Edits to an antibody Fv modelled against a cupin

The starting design was an antibody Fv whose heavy chain lay against the strands of a cupin from Betaproteobacteria, while its light chain met the neighbouring loops. All structures and outcomes described here are computational predictions and were not measured by experiment.

Target: MTTQGFVASHAKDARFERGLRSFFEYRDLGIHEATQGRVAAHVIRAAGGAAFLSQPHLHRTAFQLVYVLKGWIEFEYEGQGVVRLEAGSCVYQPPGIRHQELGHSDNVELFEVVLPGDFKTEEVSSVNP

Starting design: VH: QVQLTESGPGLVAPSQSLSITCTVSGFSPTFYTDHWVRQPPGKGLEWLVVIFAFGDANYNSALKSRLSISKDNSKSQVFLKMNSLQTDDTAMYYCARVHDNIYWGQGTTLTVSS VL: DIELTQSPATLSVTPGDSVSLSCRASQSVYNNLHWYQQKSHESPRLLIKYASTLLSGIPSRFSGSGSGTDFTLSINSVETEDFGMYFCQQYFSSSSTFGGGTKLEIK

Backbone model:
Amino acid sequence: MTTQGFVASHAKDARFERGLRSFFEYRDLGIHEATQGRVAAHVIRAAGGAAFLSQPHLHRTAFQLVYVLKGWIEFEYEGQGVVRLEAGSCVYQPPGIRHQELGHSDNVELFEVVLPGDFKTEEVSSVNP
Amino acid sequence: QVQLTESGPGLVAPSQSLSITCTVSGFSPTFYTDHWVRQPPGKGLEWLVVIFAFGDANYNSALKSRLSISKDNSKSQVFLKMNSLQTDDTAMYYCARVHDNIYWGQGTTLTVSS
Amino acid sequence: DIELTQSPATLSVTPGDSVSLSCRASQSVYNNLHWYQQKSHESPRLLIKYASTLLSGIPSRFSGSGSGTDFTLSINSVETEDFGMYFCQQYFSSSSTFGGGTKLEIK
């Protein structure tokens, strides 16, 4: 533990990199390093590409929160049906909840916080077993 | 079993409008992403439009001014409209639904002829 | 719009031959490139999504490779049921496009 993990990340200095999904870019907010891997946080934005036959999956997390900054995104969640999230929406994704992205706007931006900062993603055959 | 069925006018005069309906069965719930694609006789595929579960749409940029799409989730129906038809709009028109695969209708033929 | 150029336009082969079909994009689409088969008088059928992911139920003799602007669909040992049209599709931009197609025909 250390209080020396303070970080501030400013949009004017943002650097987006393409991540796991071919149609999203990720801006690391420095939280993973500052918390020694306990927490990760990103701004995620569309970088072209549409959700087309996206693979259903789940995340082995203890906590995952997604907040929509701009645009919209649609997911199907296990037991919840299809959910539309738009600017100002926040979703808590419980550990291991199966989900699949169905579509997003060209301008979508999301804020994500996840614990632990390093977690497994598992592909599944369907959202509702 | 998923089934998509297109229904339309078959024959339309130039300058008139097309209205075709896609009826989808075998899905529950009915809130999914649907596409329209056309294929002129003996030619390749041309993507027209996607409509998302809650009604947002993206259009083929070259045809955007003449296309509109809407859906009625309660009836599991998707509606394509195209204005100012010309003879080169003659094609097979397909609807398709995207979920765990892409499911196509059989297509409906539109002939634009005077 | 992102243009897709497929080559060759026609490919004449004997069953048992192995073939490769090319799709080139006018700009990078990363891995957002999908392959379809269309047999005469049928609706299209998705073979491969995201450049290389084979759909369930598609024979393993089909494979896809490439990223960015250059993509290849390969058929190892063509069978008689494989003859027909093959299309690539990009869905990187919000306005999706198809290539012009390659006809695979018996020699």
């Amino acid at each position: 533990m250390t209080t020396q993990g303070f970080v501030a990340s400013h949009a004017k200095d943002a650097r987006f990199e393409r991540g796991l999904r071919s149609f999203f870019e990720y801006r690391d907010l420095g939280i993973h390093e500052a918390t020694q891997g306990r927490v990760a946080a990103h701004v995620i934005r569309a970088a072209g590409g549409a959700a087309f036959l996206s693979q259903p999956h789940l995340h082995r997390t203890a906590f995952q929160l997604v907040y929509v900054l701009k645009g919209w995104i649609e997911f199907e969640y296990e037991g919840q049906g299809v959910v539309r999230l738009e600017a100002g929406s926040c979703v808590y994704q419980p550990p291991g909840i199966r989900h699949q992205e169905l579509g997003h706007s060209d301008n979508v931006e999301l804020f994500e916080v996840v614990l632990p900062g390093d977690f497994k993603t598992e592909e599944v055959s369907s959202v509702n077993p | 079993q998923v089934q998509l069925t297109e229904s339309g006018p078959g024959l339309v005069a130039p300058s008139q409008s097309l209205s075709i309906t896609c009826t989808v069965s075998g899905f529950s719930p009915t809130f999914y992403t649907d596409h329209w694609v056309r294929q002129p006789p003996g030619k390749g595929l041309e993507w027209l439009v996607v409509i998302f579960a809650f009604g947002d749409a993206n259009y083929n940029s070259a045809l955007k001014s003449r296309l509109s799409i809407s859906k009625d989730n309660s009836k599991s129906q998707v509606f394509l409209k195209m204005n100012s038809l010309q003879t080169d709009d003659t094609a097979m028109y397909y609807c398709a639904r995207v979920h765990d695969n892409i499911y196509w209708g059989q297509g409906t033929t539109l002939t634009v002829s005077s | 719009d992102i243009e897709l150029t497929q080559s060759p336009a026609t490919l004449s082969v004997t069953p048992g031959d192995s073939v490769s079909l090319s799709c080139r994009a006018s700009q990078s689409v990363y891995n957002n490139l999908h392959w379809y088969q269309q047999k005469s008088h049928e609706s299209p059928r998705l073979l491969i999504k995201y450049a290389s992911t084979l759909l369930s139920g598609i024979p393993s003799r089909f494979s896809g490779s490439g990223s960015g602007t250059d993509f290849t669909l390969s058929i190892n040992s063509v069978e008689t049921e494989d003859f027909g049209m093959y299309f690539c599709q990009q869905y990187f931009s919000s306005s999706s496009t198809f290539g012009g197609g390659t006809k695979l025909e018996i020699k």

Numbering runs sequentially along each chain. Heavy Phe52, Phe54 and Asp56 in CDR-H2 covered the target strand surface around Trp72, Glu74 and Arg84. The target's own Phe52 sat among heavy Val98 and Ile102 and light His34, Tyr50 and Tyr91. Each mutant was compared with the current lead, initially this design.

Heavy Phe52Glu with heavy Asn101Ser was strongly disfavored by the calculation. Heavy Phe52 had packed on target Trp72 and Gly103, whereas Asn101 only grazed target Leu53. No reliable pose emerged, but a carboxylate would plausibly be a poor partner for that nonpolar surface.

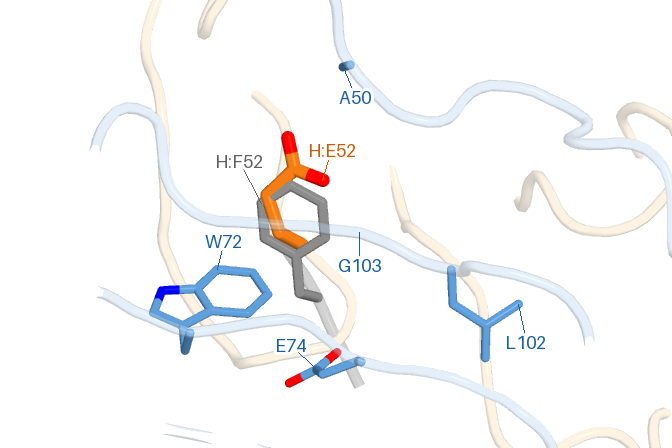
Heavy Phe52Glu overlaid on the earlier pose near target Trp72 and Gly103, with the old side chain gray, the new one orange and target residues blue. Here and below, any dashes link polar atoms that lie close in one sampled model; the text counts only contacts that most of the models share.

The calculation strongly disfavored heavy Phe52Tyr with heavy Asp56Pro, leaving the pose uncertain. Tyrosine kept the ring but added a hydroxyl, while proline removed the aspartate that lay on target Trp72 and formed a salt bridge with Arg84. Proline may also have strained the loop.

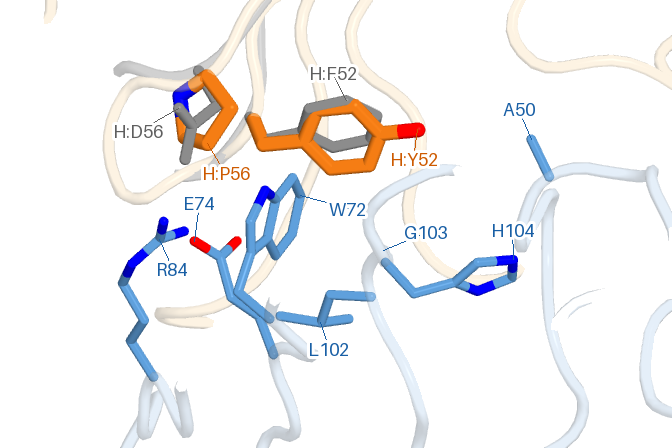
Heavy Phe52Tyr and Asp56Pro overlaid on the earlier pose beside target Trp72, Glu74 and Arg84.

Light His34Met, Lys49Ser and Phe92Trp together were heavily disfavored. His34 had touched target Phe52, framework Lys49 had hydrogen-bonded to the target Leu53 backbone, and Phe92 had lain along target Ala47 to Gly49. Serine was probably too short to replace lysine, though without a dependable model the three edits could not be disentangled.

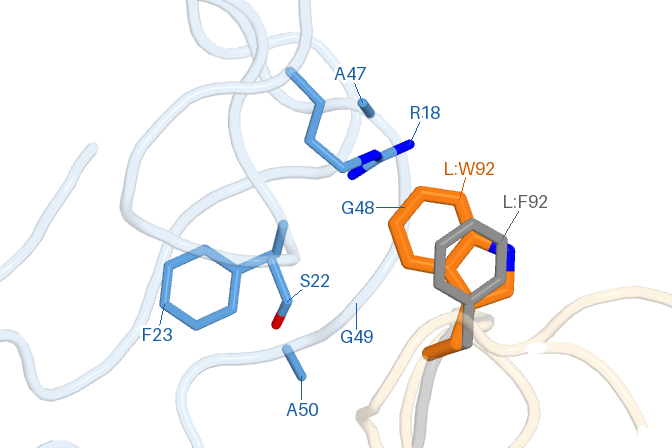
Light Phe92Trp on the earlier pose, beside target Ala47, Gly48 and Gly49.

Heavy Ala53Thr with heavy Phe54His was also strongly disfavored, and could not be placed with confidence. The Ala53 backbone had hydrogen-bonded to target Glu74, and Phe54 had spread over Glu74, Val82 and Arg84. A smaller, more polar ring may have covered that patch less well.

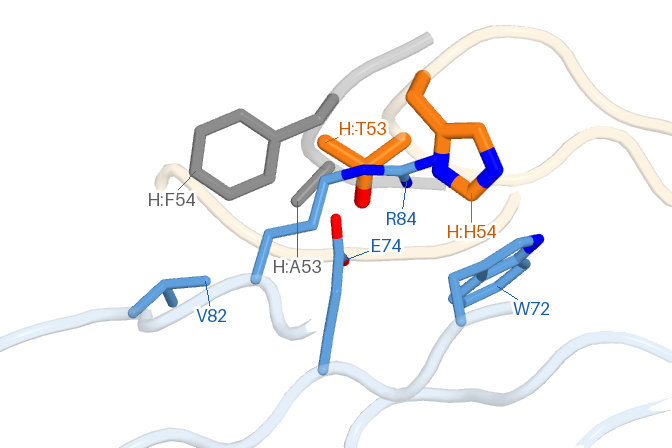
Heavy Ala53Thr and Phe54His with target Glu74, Val82 and Arg84.

Combining heavy Phe52Leu, heavy Phe54Val and light Ser94Lys was disfavored by a wide margin. The CDR-H2 rings on the strands became aliphatic groups, and the serine that bonded to target Asp106 was replaced. The pose was unresolved, suggesting that hydrophobicity alone might not substitute for flat aromatic faces.

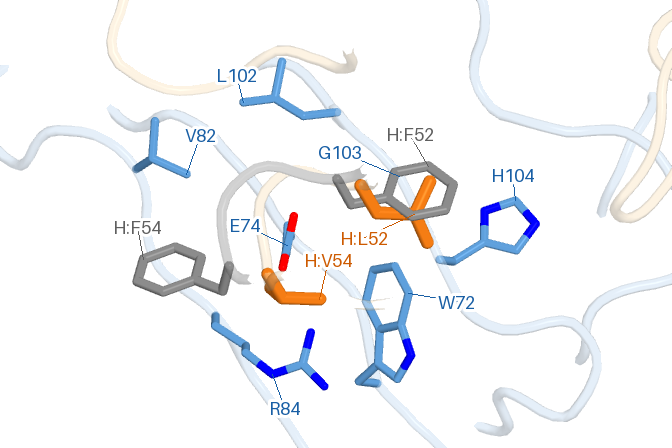
Heavy Phe52Leu and Phe54Val superimposed on the earlier pose near target Trp72, Val82 and Arg84.

The calculation came out firmly against heavy Asp56Ala with light Asn32Asp. Alanine relieved the like-charge approach to target Glu74 but gave up the Arg84 salt bridge, and the light edit charged a hydrogen-bond partner of target Ser22. No trustworthy pose showed which mattered more.

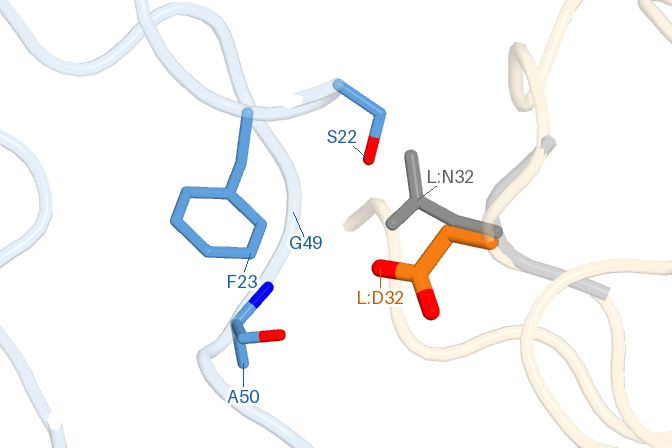
Light Asn32Asp on the earlier pose near target Ser22 and Phe23.

Heavy Phe52Arg with light Phe92Ala was sharply disfavored. This removed one ring from target Trp72 and another from the Ala47 to Gly49 loop. The mutant had no convincing placement, perhaps because it lost packing on both chains at once.

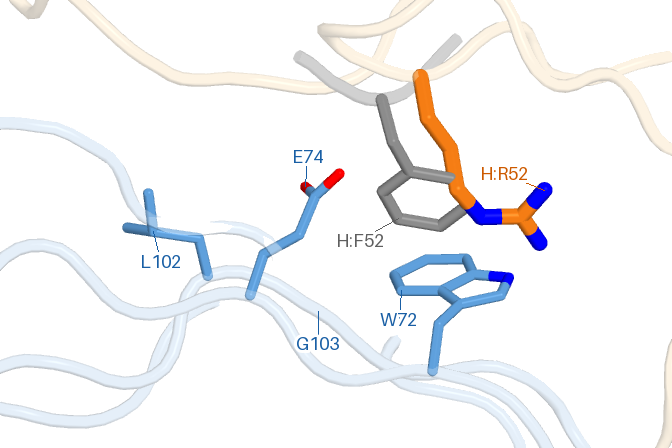
Heavy Phe52Arg beside target Trp72, Glu74 and Gly103.

For heavy Phe52His with heavy Phe54Asp, the calculation was again strongly unfavorable and the pose indeterminate. Both phenylalanines on the strands became polar, and the aspartate would presumably have brought further negative charge toward target Glu74.

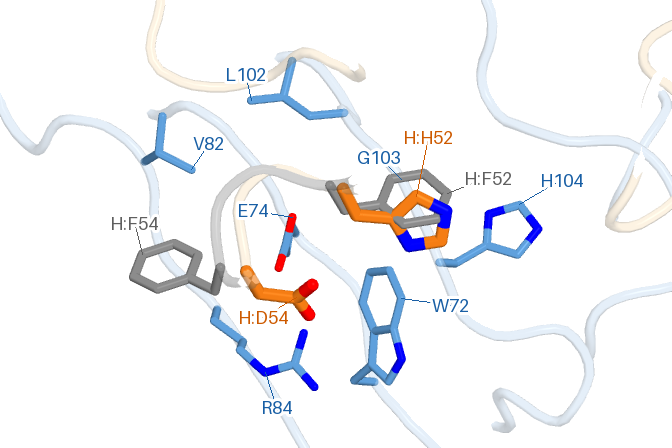
Heavy Phe52His and Phe54Asp overlaid on the earlier pose by target Trp72, Glu74 and Val82.

Heavy Phe54Trp, light Tyr30Trp and light Asn31Leu were strongly disfavored as a set. Light Tyr30 had packed against and hydrogen-bonded to target Arg18, and Asn31 had bonded to Ser22, which a leucine side chain cannot do. The larger rings may also have fitted badly, but no secure pose was available to check.

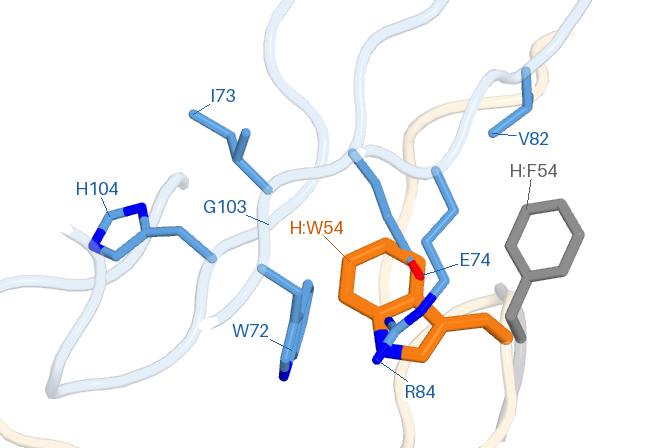
Heavy Phe54Trp on the earlier pose near target Glu74, Val82 and Arg84.

The calculation heavily disfavored heavy Phe54Val, Asn101His and Ile102Arg, and found no credible pose. Valine shrank the cover over target Val82, and arginine put a charge where isoleucine had packed on target Phe52. Either seemed a likelier cause than the edit at peripheral Asn101.

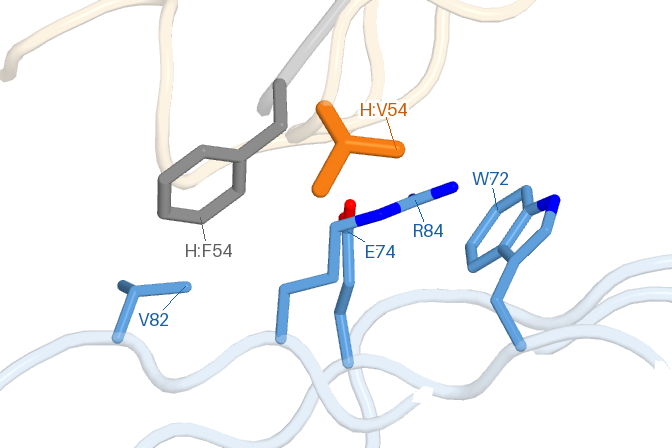
Heavy Phe54Val superimposed on the earlier pose beside target Glu74, Val82 and Arg84.

Heavy Asp56Asn with light Asn32Ser was strongly disfavored. Asparagine preserved the shape against target Trp72 but not the charge that paired with Arg84, and serine shortened the reach toward Ser22. The loss of a reliable pose hinted that the charge or the reach mattered.

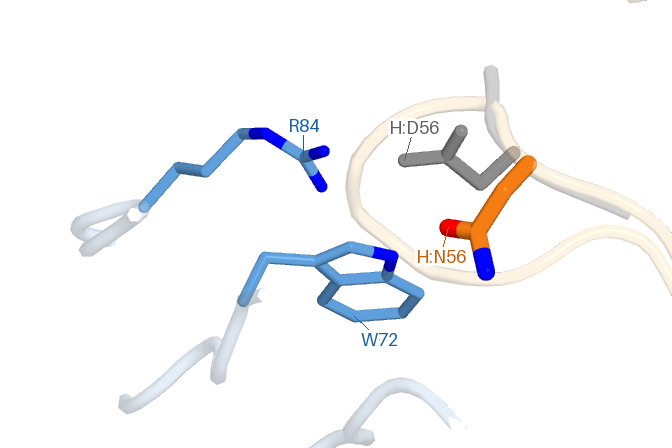
Heavy Asp56Asn on the earlier pose with target Trp72 and Arg84.

Heavy Phe52Met with light Tyr50Ser was likewise disfavored by a large margin, with an uncertain pose. Light Tyr50 had packed on target Phe52 and bonded to its backbone. Serine would probably have left that ring partly uncovered, while methionine offered target Trp72 a flexible chain in place of a ring.

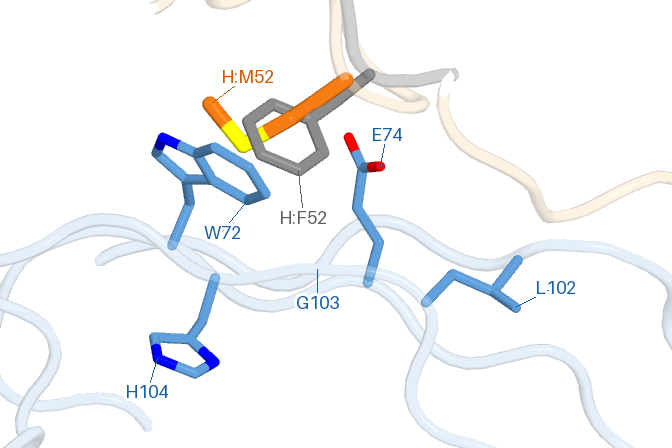
Heavy Phe52Met overlaid on the earlier pose near target Trp72 and Gly103.

Heavy His99Arg, light Tyr91Phe and light Phe92Tyr together were favored by the calculation. In CDR-H3, the histidine's hydrogen bond to target Glu76 became an arginine salt bridge, and the Arg99 backbone bonded to target Gln100. Light Phe91 kept the packing on target Ala50 and Phe52 and the main-chain bond to Ala50, so the old hydroxyl looked dispensable. Light Tyr92 retained the Gly48 packing and the main-chain bond to Gly49, and added hydrogen bonds to target Arg18 and the Ala47 backbone. Heavy Tyr32 also gained packing on target Val82. The added polar contacts plausibly explained the gain, though no edit was tested alone. All three were carried forward in the current lead.

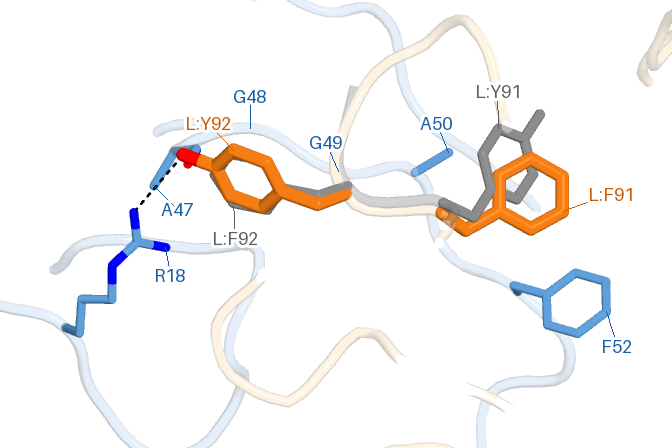
Light Tyr91Phe and Phe92Tyr with target Arg18, Ala47 to Ala50 and Phe52.

On that background, heavy Phe52Val with light Tyr30Phe was strongly disfavored. Valine offered much less surface to target Trp72 and Gly103, and phenylalanine lacked the hydroxyl of the tyrosine beside target Arg18. The pose was too doubtful to apportion the loss.

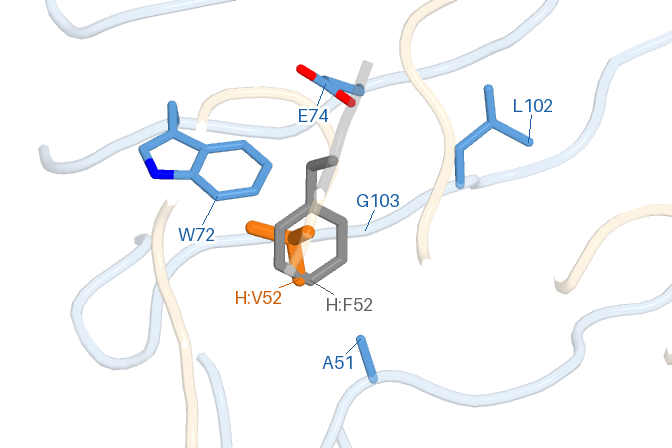
Heavy Phe52Val near target Trp72, Leu102 and Gly103.

The calculation strongly disfavored heavy Asp56Arg with light Ser93Ala, giving no dependable placement. Ser93 had merely brushed target Gly49, so the more likely cause was the charge reversal, which would set an arginine against target Arg84.

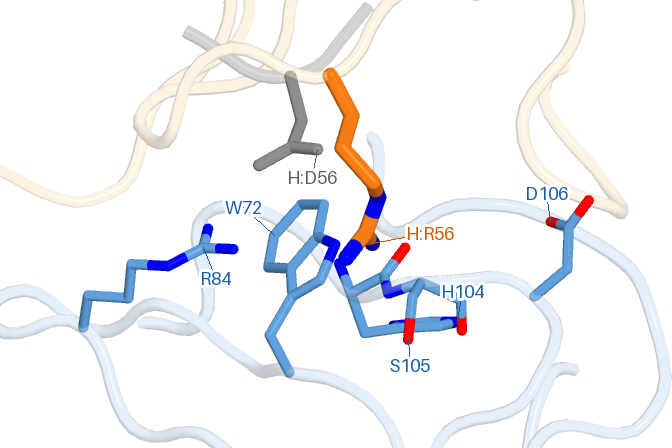
Heavy Asp56Arg superimposed on the earlier pose beside target Trp72 and Arg84.

Heavy Thr33Val with heavy Ile102Met was favored. Thr33 had bonded to the target Leu102 backbone in the starting design, but made only marginal contact in the current lead. Valine, similar in shape but nonpolar, packed on that leucine. Methionine lay against target Phe52 as isoleucine had, and heavy Phe54 extended its packing to target Val83. Better hydrophobic contact was a reasonable explanation, although the edits were not separated, and both joined the current lead.

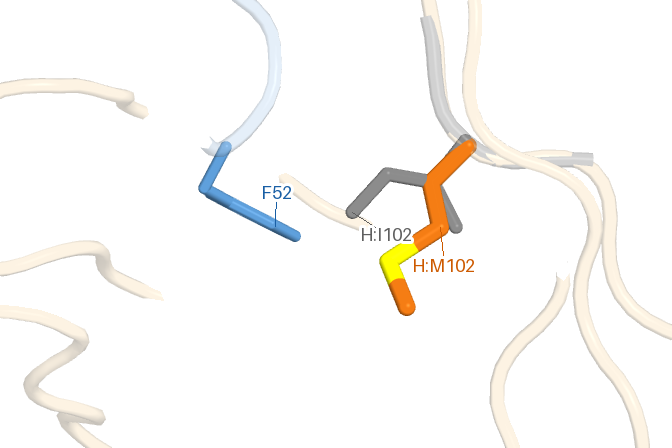
Heavy Ile102Met against target Phe52.

Light Lys49Asp with light Tyr92Arg was strongly disfavored by the calculation. Lys49 had been hydrogen-bonding to target Gln55 and the Leu53 backbone, whereas aspartate only packed on Leu53. Arg92 preserved the tyrosine's contacts with target Ala47 to Gly49 but brought positive charge close to Arg18. The pose shifted, and heavy Phe54 lost its contact with target Val83. Lost hydrogen bonds and charge repulsion could both have contributed.

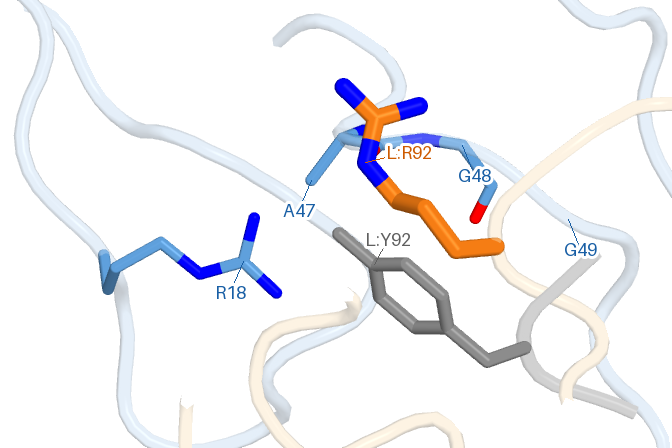
Light Tyr92Arg with target Arg18, Ala47, Gly48 and Gly49.

The best design overall therefore carried heavy Thr33Val, His99Arg and Ile102Met with light Tyr91Phe and Phe92Tyr. It was strongly favored over the start, and its interface was predicted with confidence.

Final design: VH: QVQLTESGPGLVAPSQSLSITCTVSGFSPTFYVDHWVRQPPGKGLEWLVVIFAFGDANYNSALKSRLSISKDNSKSQVFLKMNSLQTDDTAMYYCARVRDNMYWGQGTTLTVSS VL: DIELTQSPATLSVTPGDSVSLSCRASQSVYNNLHWYQQKSHESPRLLIKYASTLLSGIPSRFSGSGSGTDFTLSINSVETEDFGMYFCQQFYSSSSTFGGGTKLEIK

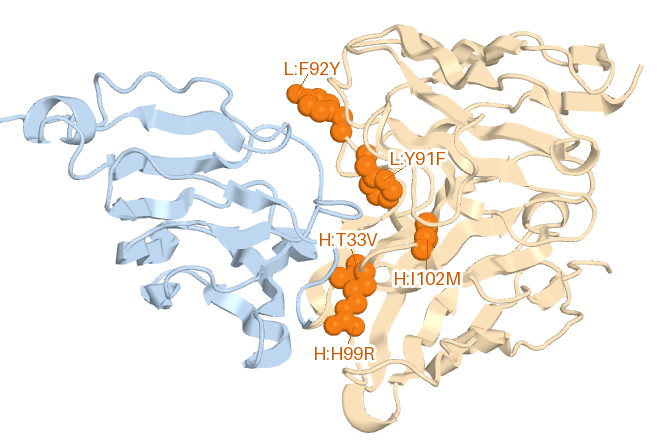
The final complex, with the target pale blue, the binder pale orange and side chains differing from the start as orange spheres.

On the target's strands, the predictions favor phenylalanines at heavy 52 and 54 over Trp72 and Val82, a small nonpolar residue at heavy 33 against Leu102, aspartate at heavy 56 facing Arg84, and arginine at heavy 99 facing Glu76. On its loops, they favor enclosing target Phe52 with hydrophobic and aromatic side chains, including heavy Met102 and light Tyr50 and Phe91. Light Lys49 and Tyr92 supply hydrogen bonds to the exposed target backbone.

The calculation argues against replacing heavy Phe52, Phe54 or Asp56, shortening light Lys49, or placing positive charge beside target Arg18 or Arg84. Because every mutant combined edits, these preferences remain inferences about individual positions.